# Editing a minibinder against a NERD domain-containing protein

The target, a NERD domain-containing protein from Alphaproteobacteria: MRFPWSGGRHPCLDLLVETSDTLIGVESKRYEPYRPKTPTALSEAYWRPVWGDSMKGYEGIRDSLRDGSLSFRHLDAAQLVKHAFGLRTAGHRAPEYTDKRPVLLSLFAEPDTWPSGRAVSRTQINAHRDEVRHFADRVAGDEVAFVWCSYSDVLKAWSRSGDERLISHAAAIVERFRLPVDYNSILAQEDG

The starting binder, 63 residues long: MRIKIRLDPVPDDDDDGGDMVRATIFVYDDDDDDGKLVETVYLPNSPLVVLFFIFDVIVFYLN

This is the structural model for those sequences.
Amino acid sequence: MRFPWSGGRHPCLDLLVETSDTLIGVESKRYEPYRPKTPTALSEAYWRPVWGDSMKGYEGIRDSLRDGSLSFRHLDAAQLVKHAFGLRTAGHRAPEYTDKRPVLLSLFAEPDTWPSGRAVSRTQINAHRDEVRHFADRVAGDEVAFVWCSYSDVLKAWSRSGDERLISHAAAIVERFRLPVDYNSILAQEDG
Amino acid sequence: MRIKIRLDPVPDDDDDGGDMVRATIFVYDDDDDDGKLVETVYLPNSPLVVLFFIFDVIVFYLN
Repeated sequence: MRFPWSGGRHPCLDLLVETSDTLIGVESKRYEPYRPKTPTALSEAYWRPVWGDSMKGYEGIRDSLRDGSLSFRHLDAAQLVKHAFGLRTAGHRAPEYTDKRPVLLSLFAEPDTWPSGRAVSRTQINAHRDEVRHFADRVAGDEVAFVWCSYSDVLKAWSRSGDERLISHAAAIVERFRLPVDYNSILAQEDG
Repeated sequence: MRIKIRLDPVPDDDDDGGDMVRATIFVYDDDDDDGKLVETVYLPNSPLVVLFFIFDVIVFYLN
């Protein structure tokens, strides 16, 4: 197996970014957080005593999901926990990733409308963002760093950069993904 | 399809090895454990530009 985060086919982590000191697993979601979900059970393999002393936040979420004391309606917390354990495993077992800091990056869209044109619930959008923050707080300080941002946050940073190519790219993404129209600060930066 | 991006600092001279990064894109088919190199791109060593490149890969390669 040459993909370091996959023990089988398609663990839902489609993009890996390797830098000189960091290994970043990227999870990107568009409409998935706002669809009805079937709860996912974690396999018993994730309770093996192999995660060291610096994954207590992720292990705590793992445990709380199973005993029902914690649940997420929009965030796929089980998937995030699996990916975090996968990244840690890759960093400890793969020679090419030795000494790299593992990072789990969650990128997500907050669309105004479904592809059908129906409005996406603003309540679900806000609830998802609150769940992301809650997850981040619980795993803060663990070996696998959890970072997150929305597509809009990225587009805003590009629009404010003053770089014409980044601004044009932001506009193309807004059009392609039909992102919220009232984010005019993303496209209407004065320095561009 | 799964994608790996590898970012390497570009050695230019002794003092400025961090000005540019080389981004190498590997594509992995579901049947193939060895990735295929499909592109090499040189980028400024800037977090915004690197994030642009990562997002470009997500939007235009994984959709």

The binder's first strand paired with the target backbone at Asp14, Leu16 and Glu18. Its helix lay against a largely hydrophobic surface that included target Val17, Tyr151, Val154, Trp158 and Phe177.

Every structure and binding outcome here was computed, not measured. Each design was made by editing the best binder so far, called the template.

## 1. Positions 2, 5 and 6

Leucine in place of Arg2, threonine in place of Ile5 and glutamate in place of Arg6, all on the first strand, ranked far worse. Binder Ile5 had rested against target Leu15 and Val17, greasy neighbours that may suit polar threonine poorly. This design could not be placed reliably, leaving its contacts unknown.

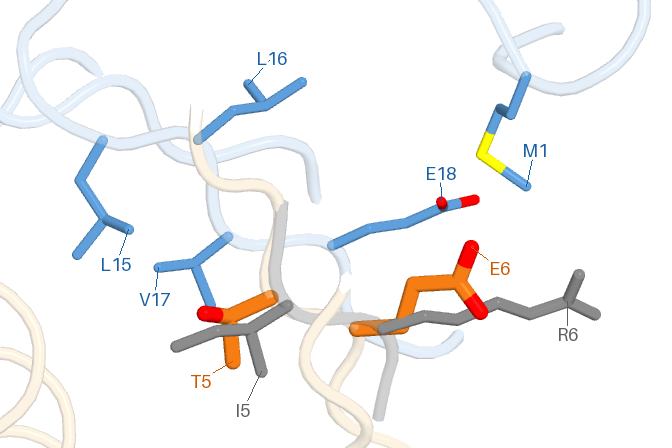
Threonine in place of Ile5 and glutamate in place of Arg6 near target Leu15 to Glu18, with old side chains gray, new ones orange and target residues blue. Dashes in these pictures mark polar contacts in a single prediction; the discussion ignores those that don't recur across predictions.

## 2. Positions 30 and 34

Phenylalanine in place of Asp30 and threonine in place of Asp34 left the ranking about level. Neither loop position touched the target consistently before or after, which may explain the indifference, although the binder shifted.

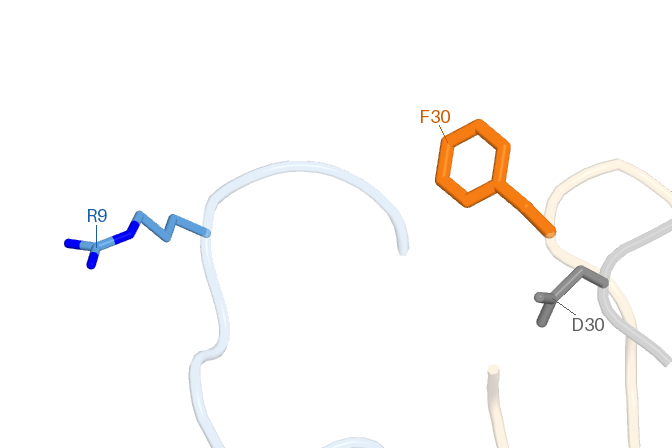
Phenylalanine in place of Asp30, with target Arg9.

## 3. Positions 51 and 55

With tyrosine in place of Leu51 and histidine in place of Phe55, both in the helix, the modelled interaction got weaker. The tyrosine added contacts with target Leu107 and Trp158, but the histidine lost phenylalanine's hold on target Val154 and Trp158. Polar groups may be costly to bury on this hydrophobic patch.

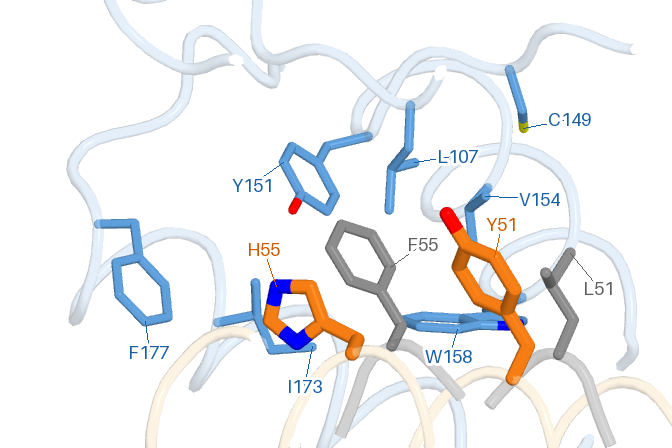
Tyrosine in place of Leu51 and histidine in place of Phe55, among target Leu107, Tyr151, Val154 and Trp158.

## 4. Positions 4 and 55

Phenylalanine in place of Lys4 and isoleucine in place of Phe55 made a better predicted binder, which became the template. On the first strand, lysine had formed a salt bridge with target Glu18 and a hydrogen bond to target Tyr97. The ring instead nestled among target Met1, Phe3, Pro4, Leu16 and Glu18, while binder Phe26 and Tyr28 also engaged the target's N-terminus.

In the helix, isoleucine met target Leu107, Tyr151 and Val154, keeping that patch hydrophobic. The broader interface plausibly helped, but neither edit was tested alone.

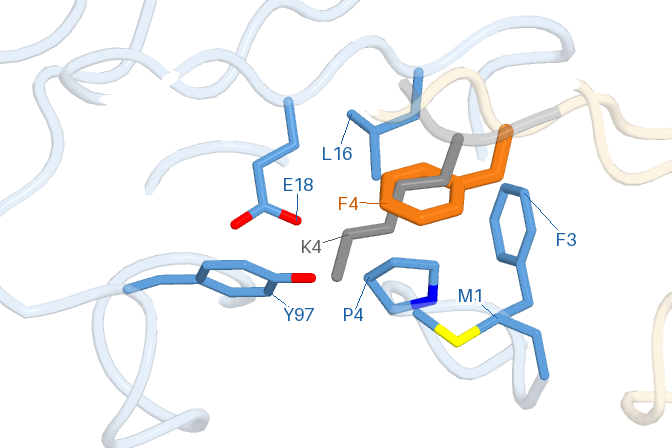
Phenylalanine in place of Lys4, with target Met1, Phe3, Pro4, Leu16, Glu18 and Tyr97.

## 5. Positions 4, 39 and 52

Lysine in place of Phe4, with leucine in place of both Glu39 and Phe52, ranked worse. Lysine recovered its polar partners but gave up the target's N-terminus, supporting the inference that a ring served better here. In the helix, binder Leu52 no longer reached target Leu166, another possible cost. Position 39, on the third strand, stayed outside the interface.

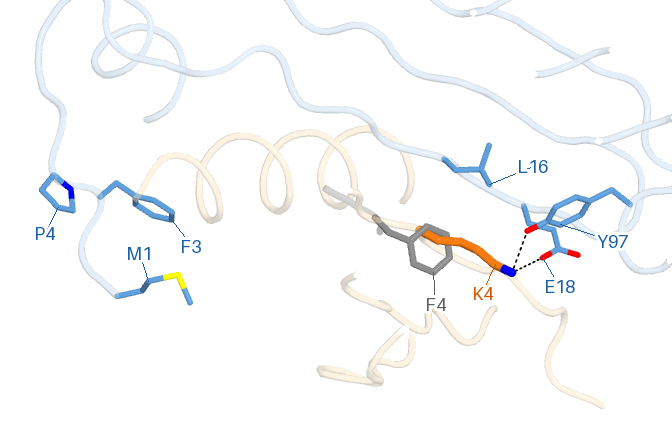
Lysine in place of Phe4, with target Met1, Phe3, Glu18 and Tyr97.

## 6. Positions 20 and 28

Alanine in place of Met20 and lysine in place of Tyr28, both on the second strand, gave a much poorer predicted binder. The tyrosine had lain against target Met1, Arg2 and Phe3 and hydrogen-bonded to that methionine's backbone. Lysine kept none of this, and binder Phe4 lost target Phe3 and Pro4. Position 20 made no lasting contact, so losing the ring seemed the likelier cause.

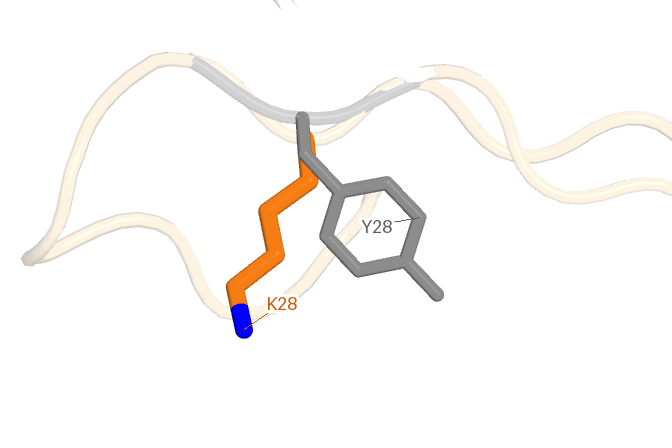
Lysine in place of Tyr28, with the old binder laid onto the new pose and no target residue near enough to draw.

## 7. Positions 4, 33 and 62

Proline in place of both Phe4 and Leu62, with glutamate in place of Asp33, ranked far worse. No trustworthy complex emerged. In the template's loops, Asp33 had paired with the backbone of target Phe3, while Leu62 only grazed the target. Proline at position 4 removed the aromatic ring and may also have distorted the pairing strand.

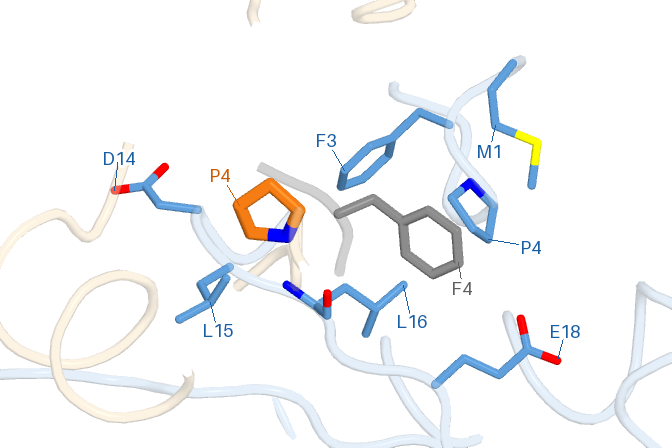
Proline in place of Phe4, laid onto the template's pose beside target Phe3, Pro4, Leu16 and Glu18.

## 8. Positions 17, 48 and 57

With arginine in place of Gly17, isoleucine in place of Leu48 and tyrosine in place of Val57, the modelled interaction got much weaker. In the helix, leucine had touched target Ala157 and Leu166, whereas isoleucine made only a backbone hydrogen bond to target Trp158. Neither the loop arginine nor the helical tyrosine engaged the target. Isoleucine's branching may have fitted poorly, but the contacts did not clearly explain so large a drop.

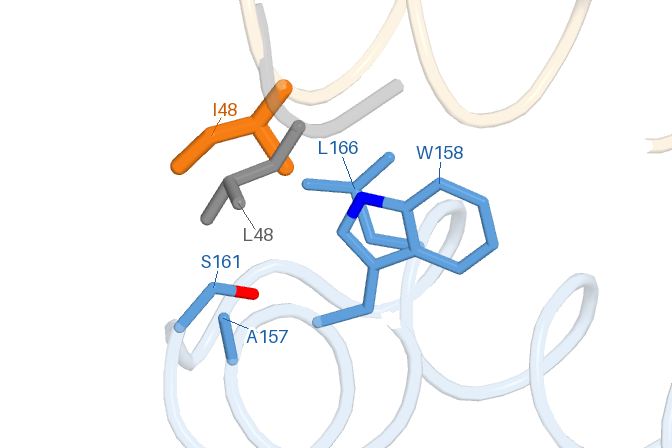
Isoleucine in place of Leu48, with target Ala157, Trp158, Ser161 and Leu166.

## 9. Positions 4, 54 and 61

Isoleucine in place of Phe4, tyrosine in place of Ile54 and aspartate in place of Tyr61 produced a far poorer predicted binder. Its placement was uncertain. In the helix, binder Ile54 had sat against target Val17 and Val26, while binder Tyr61 had no regular partner. Crowding at position 54 or loss of the ring at position 4 could have been responsible.

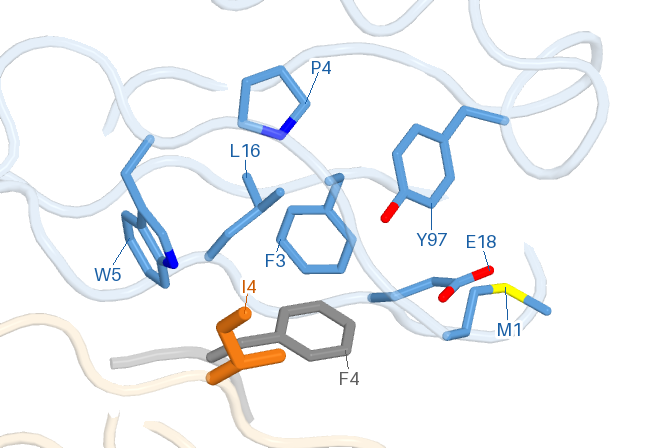
Isoleucine in place of Phe4, with target Met1, Phe3, Pro4, Leu16 and Glu18.

## 10. Positions 3, 18 and 34

Alanine in place of Ile3, proline in place of Gly18 and glutamate in place of Asp34 ranked better, and all were carried forward. On the first strand, alanine lost the side-chain contact with target Leu15 but kept the backbone pairing, and binder Ile54 now reached that leucine. In the loops, proline stayed clear of the target, and position 34 lost its salt bridge to target Arg2. A smaller residue may have made room for the helix, or proline may have stiffened its loop.

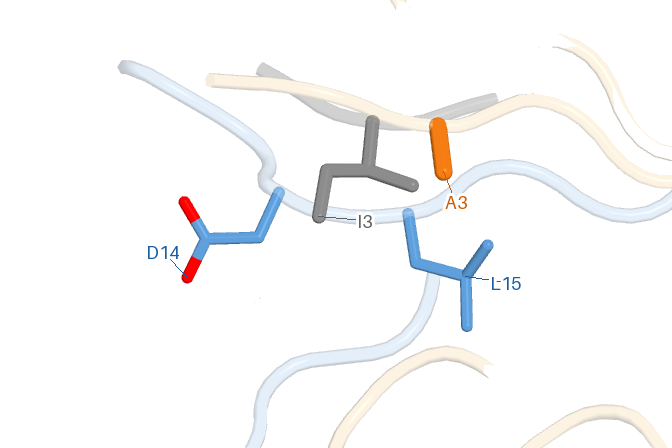
Alanine in place of Ile3, beside target Asp14 and Leu15.

## 11. Positions 42, 52 and 59

Aspartate in place of Tyr42, methionine in place of Phe52 and phenylalanine in place of Val59 left the modelled interaction essentially unchanged. Along the helix, methionine kept target Leu166 and His169 and added Trp158, while phenylalanine traded target Ile173 and Arg176 for Tyr151. Gains and losses perhaps cancelled. Position 42, on the third strand, remained unengaged.

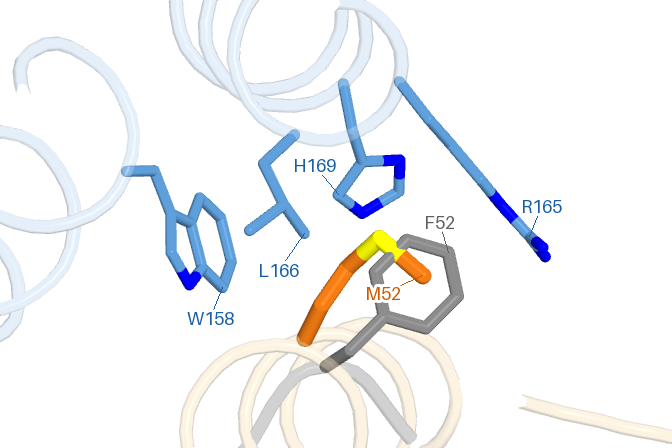
Methionine in place of Phe52, with target Trp158, Arg165, Leu166 and His169.

## 12. Positions 26, 46 and 52

Tryptophan in place of Phe26, aspartate in place of Ser46 and methionine in place of Phe52 ranked about the same as the template. On the second strand, either ring touched target Met1, while loop position 46 had no stable partner. Methionine again reached target Trp158, Leu166 and His169, suggesting that a flexible hydrophobic chain could stand in for phenylalanine.

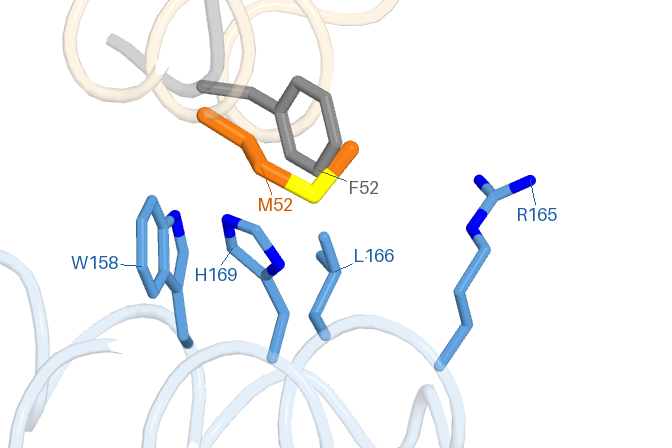
Methionine in place of Phe52, beside target Trp158, Leu166 and His169.

## 13. Positions 3 and 28

Methionine in place of Ala3 and tryptophan in place of Tyr28 made the modelled interaction far weaker. Methionine kept the strand pairing, and tryptophan still touched the target's N-terminus. However, tyrosine's hydrogen bond to target Met1 disappeared, as did the contacts of binder Asp33 with target Phe3 and binder Ile54 with target Leu15. Extra bulk at either position may have displaced these neighbours.

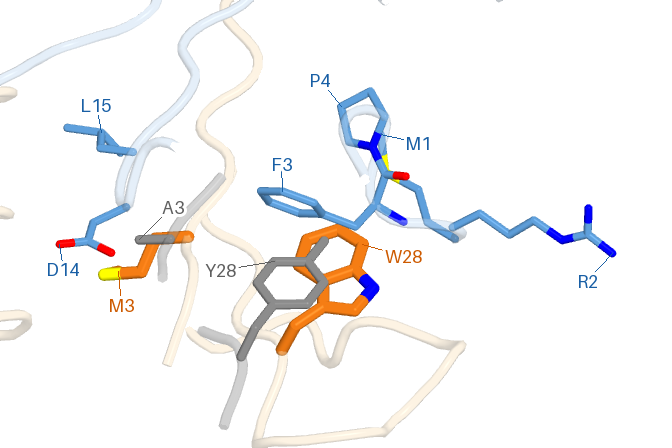
Methionine in place of Ala3 and tryptophan in place of Tyr28, with target Met1 to Pro4, Asp14 and Leu15.

## 14. Positions 43 and 59

Serine in place of Leu43 and tryptophan in place of Val59 gave a comparable predicted binder, so the template stayed. On the third strand, serine hydrogen-bonded to target Arg165, which leucine had leaned against. Tryptophan kept target Phe177 but exchanged Ile173 and Arg176 for Arg30, Tyr151 and Leu179. This end of the helix apparently accepted bulk without rewarding it.

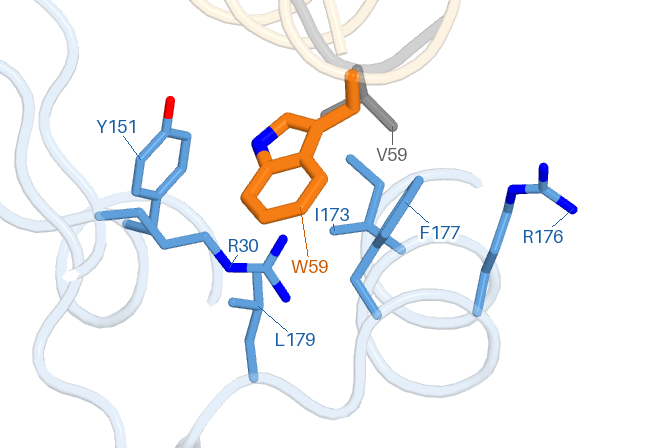
Tryptophan in place of Val59, with target Arg30, Tyr151, Phe177 and Leu179.

## 15. Positions 26, 28 and 48

Tryptophan in place of Phe26, phenylalanine in place of Tyr28 and aspartate in place of Leu48 ranked better and were kept. Phenylalanine still met target Arg2 and Phe3, so tyrosine's hydrogen bond seemed dispensable. Aspartate stayed against target Leu166 and hydrogen-bonded to target Trp158, whose ring NH is a natural donor for a carboxylate. The tryptophan, still on target Met1, had appeared in the neutral design 12, hinting that the other edits mattered more.

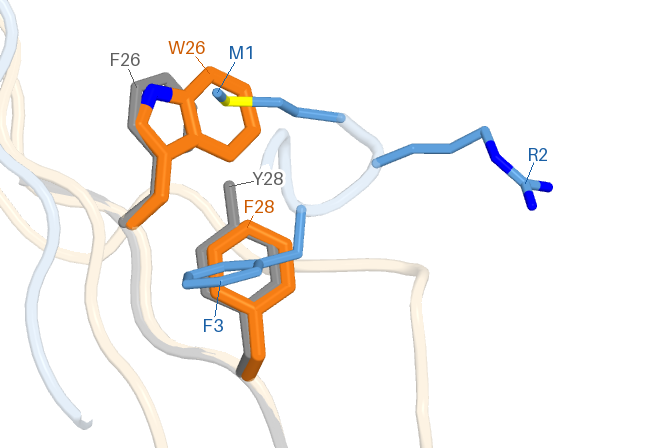
Tryptophan in place of Phe26 and phenylalanine in place of Tyr28, with target Met1, Arg2 and Phe3.

## What the predictions favored

Design 15 was the best overall, ranking far better than the start with a confidently predicted interface. It combined the edits of designs 4, 10 and 15.

Its sequence: MRAFIRLDPVPDDDDDGPDMVRATIWVFDDDDDEGKLVETVYLPNSPDVVLFFIIDVIVFYLN

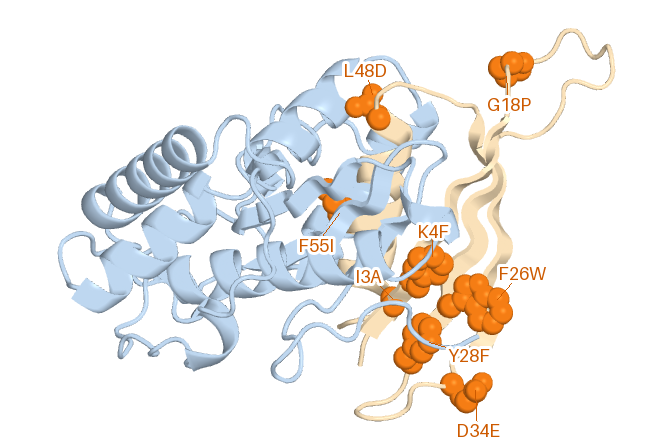
The final complex, with the target pale blue, the binder pale orange and side chains that differ from the start as orange spheres.

Because edits came in groups, these preferences are inferences. The predictions favored a strand pairing with target Asp14, Leu16 and Glu18 through binder positions 3, 5 and 7, with a small residue at 3 and a hydrophobic one at 5. The target's N-terminus was best served by phenylalanine at binder position 4, phenylalanine or tryptophan at 26, and phenylalanine or tyrosine at 28.

On the binder's helix, they favored hydrophobic side chains at 51, 52, 54, 55, 58 and 59, with latitude at 52 and 59, and possibly a hydrogen-bond acceptor at 48 facing target Trp158. They argued against proline or threonine at the strand positions tried, losing the ring at 4, lysine or tryptophan at 28, isoleucine at 48, and polar rings at 51, 54 or 55.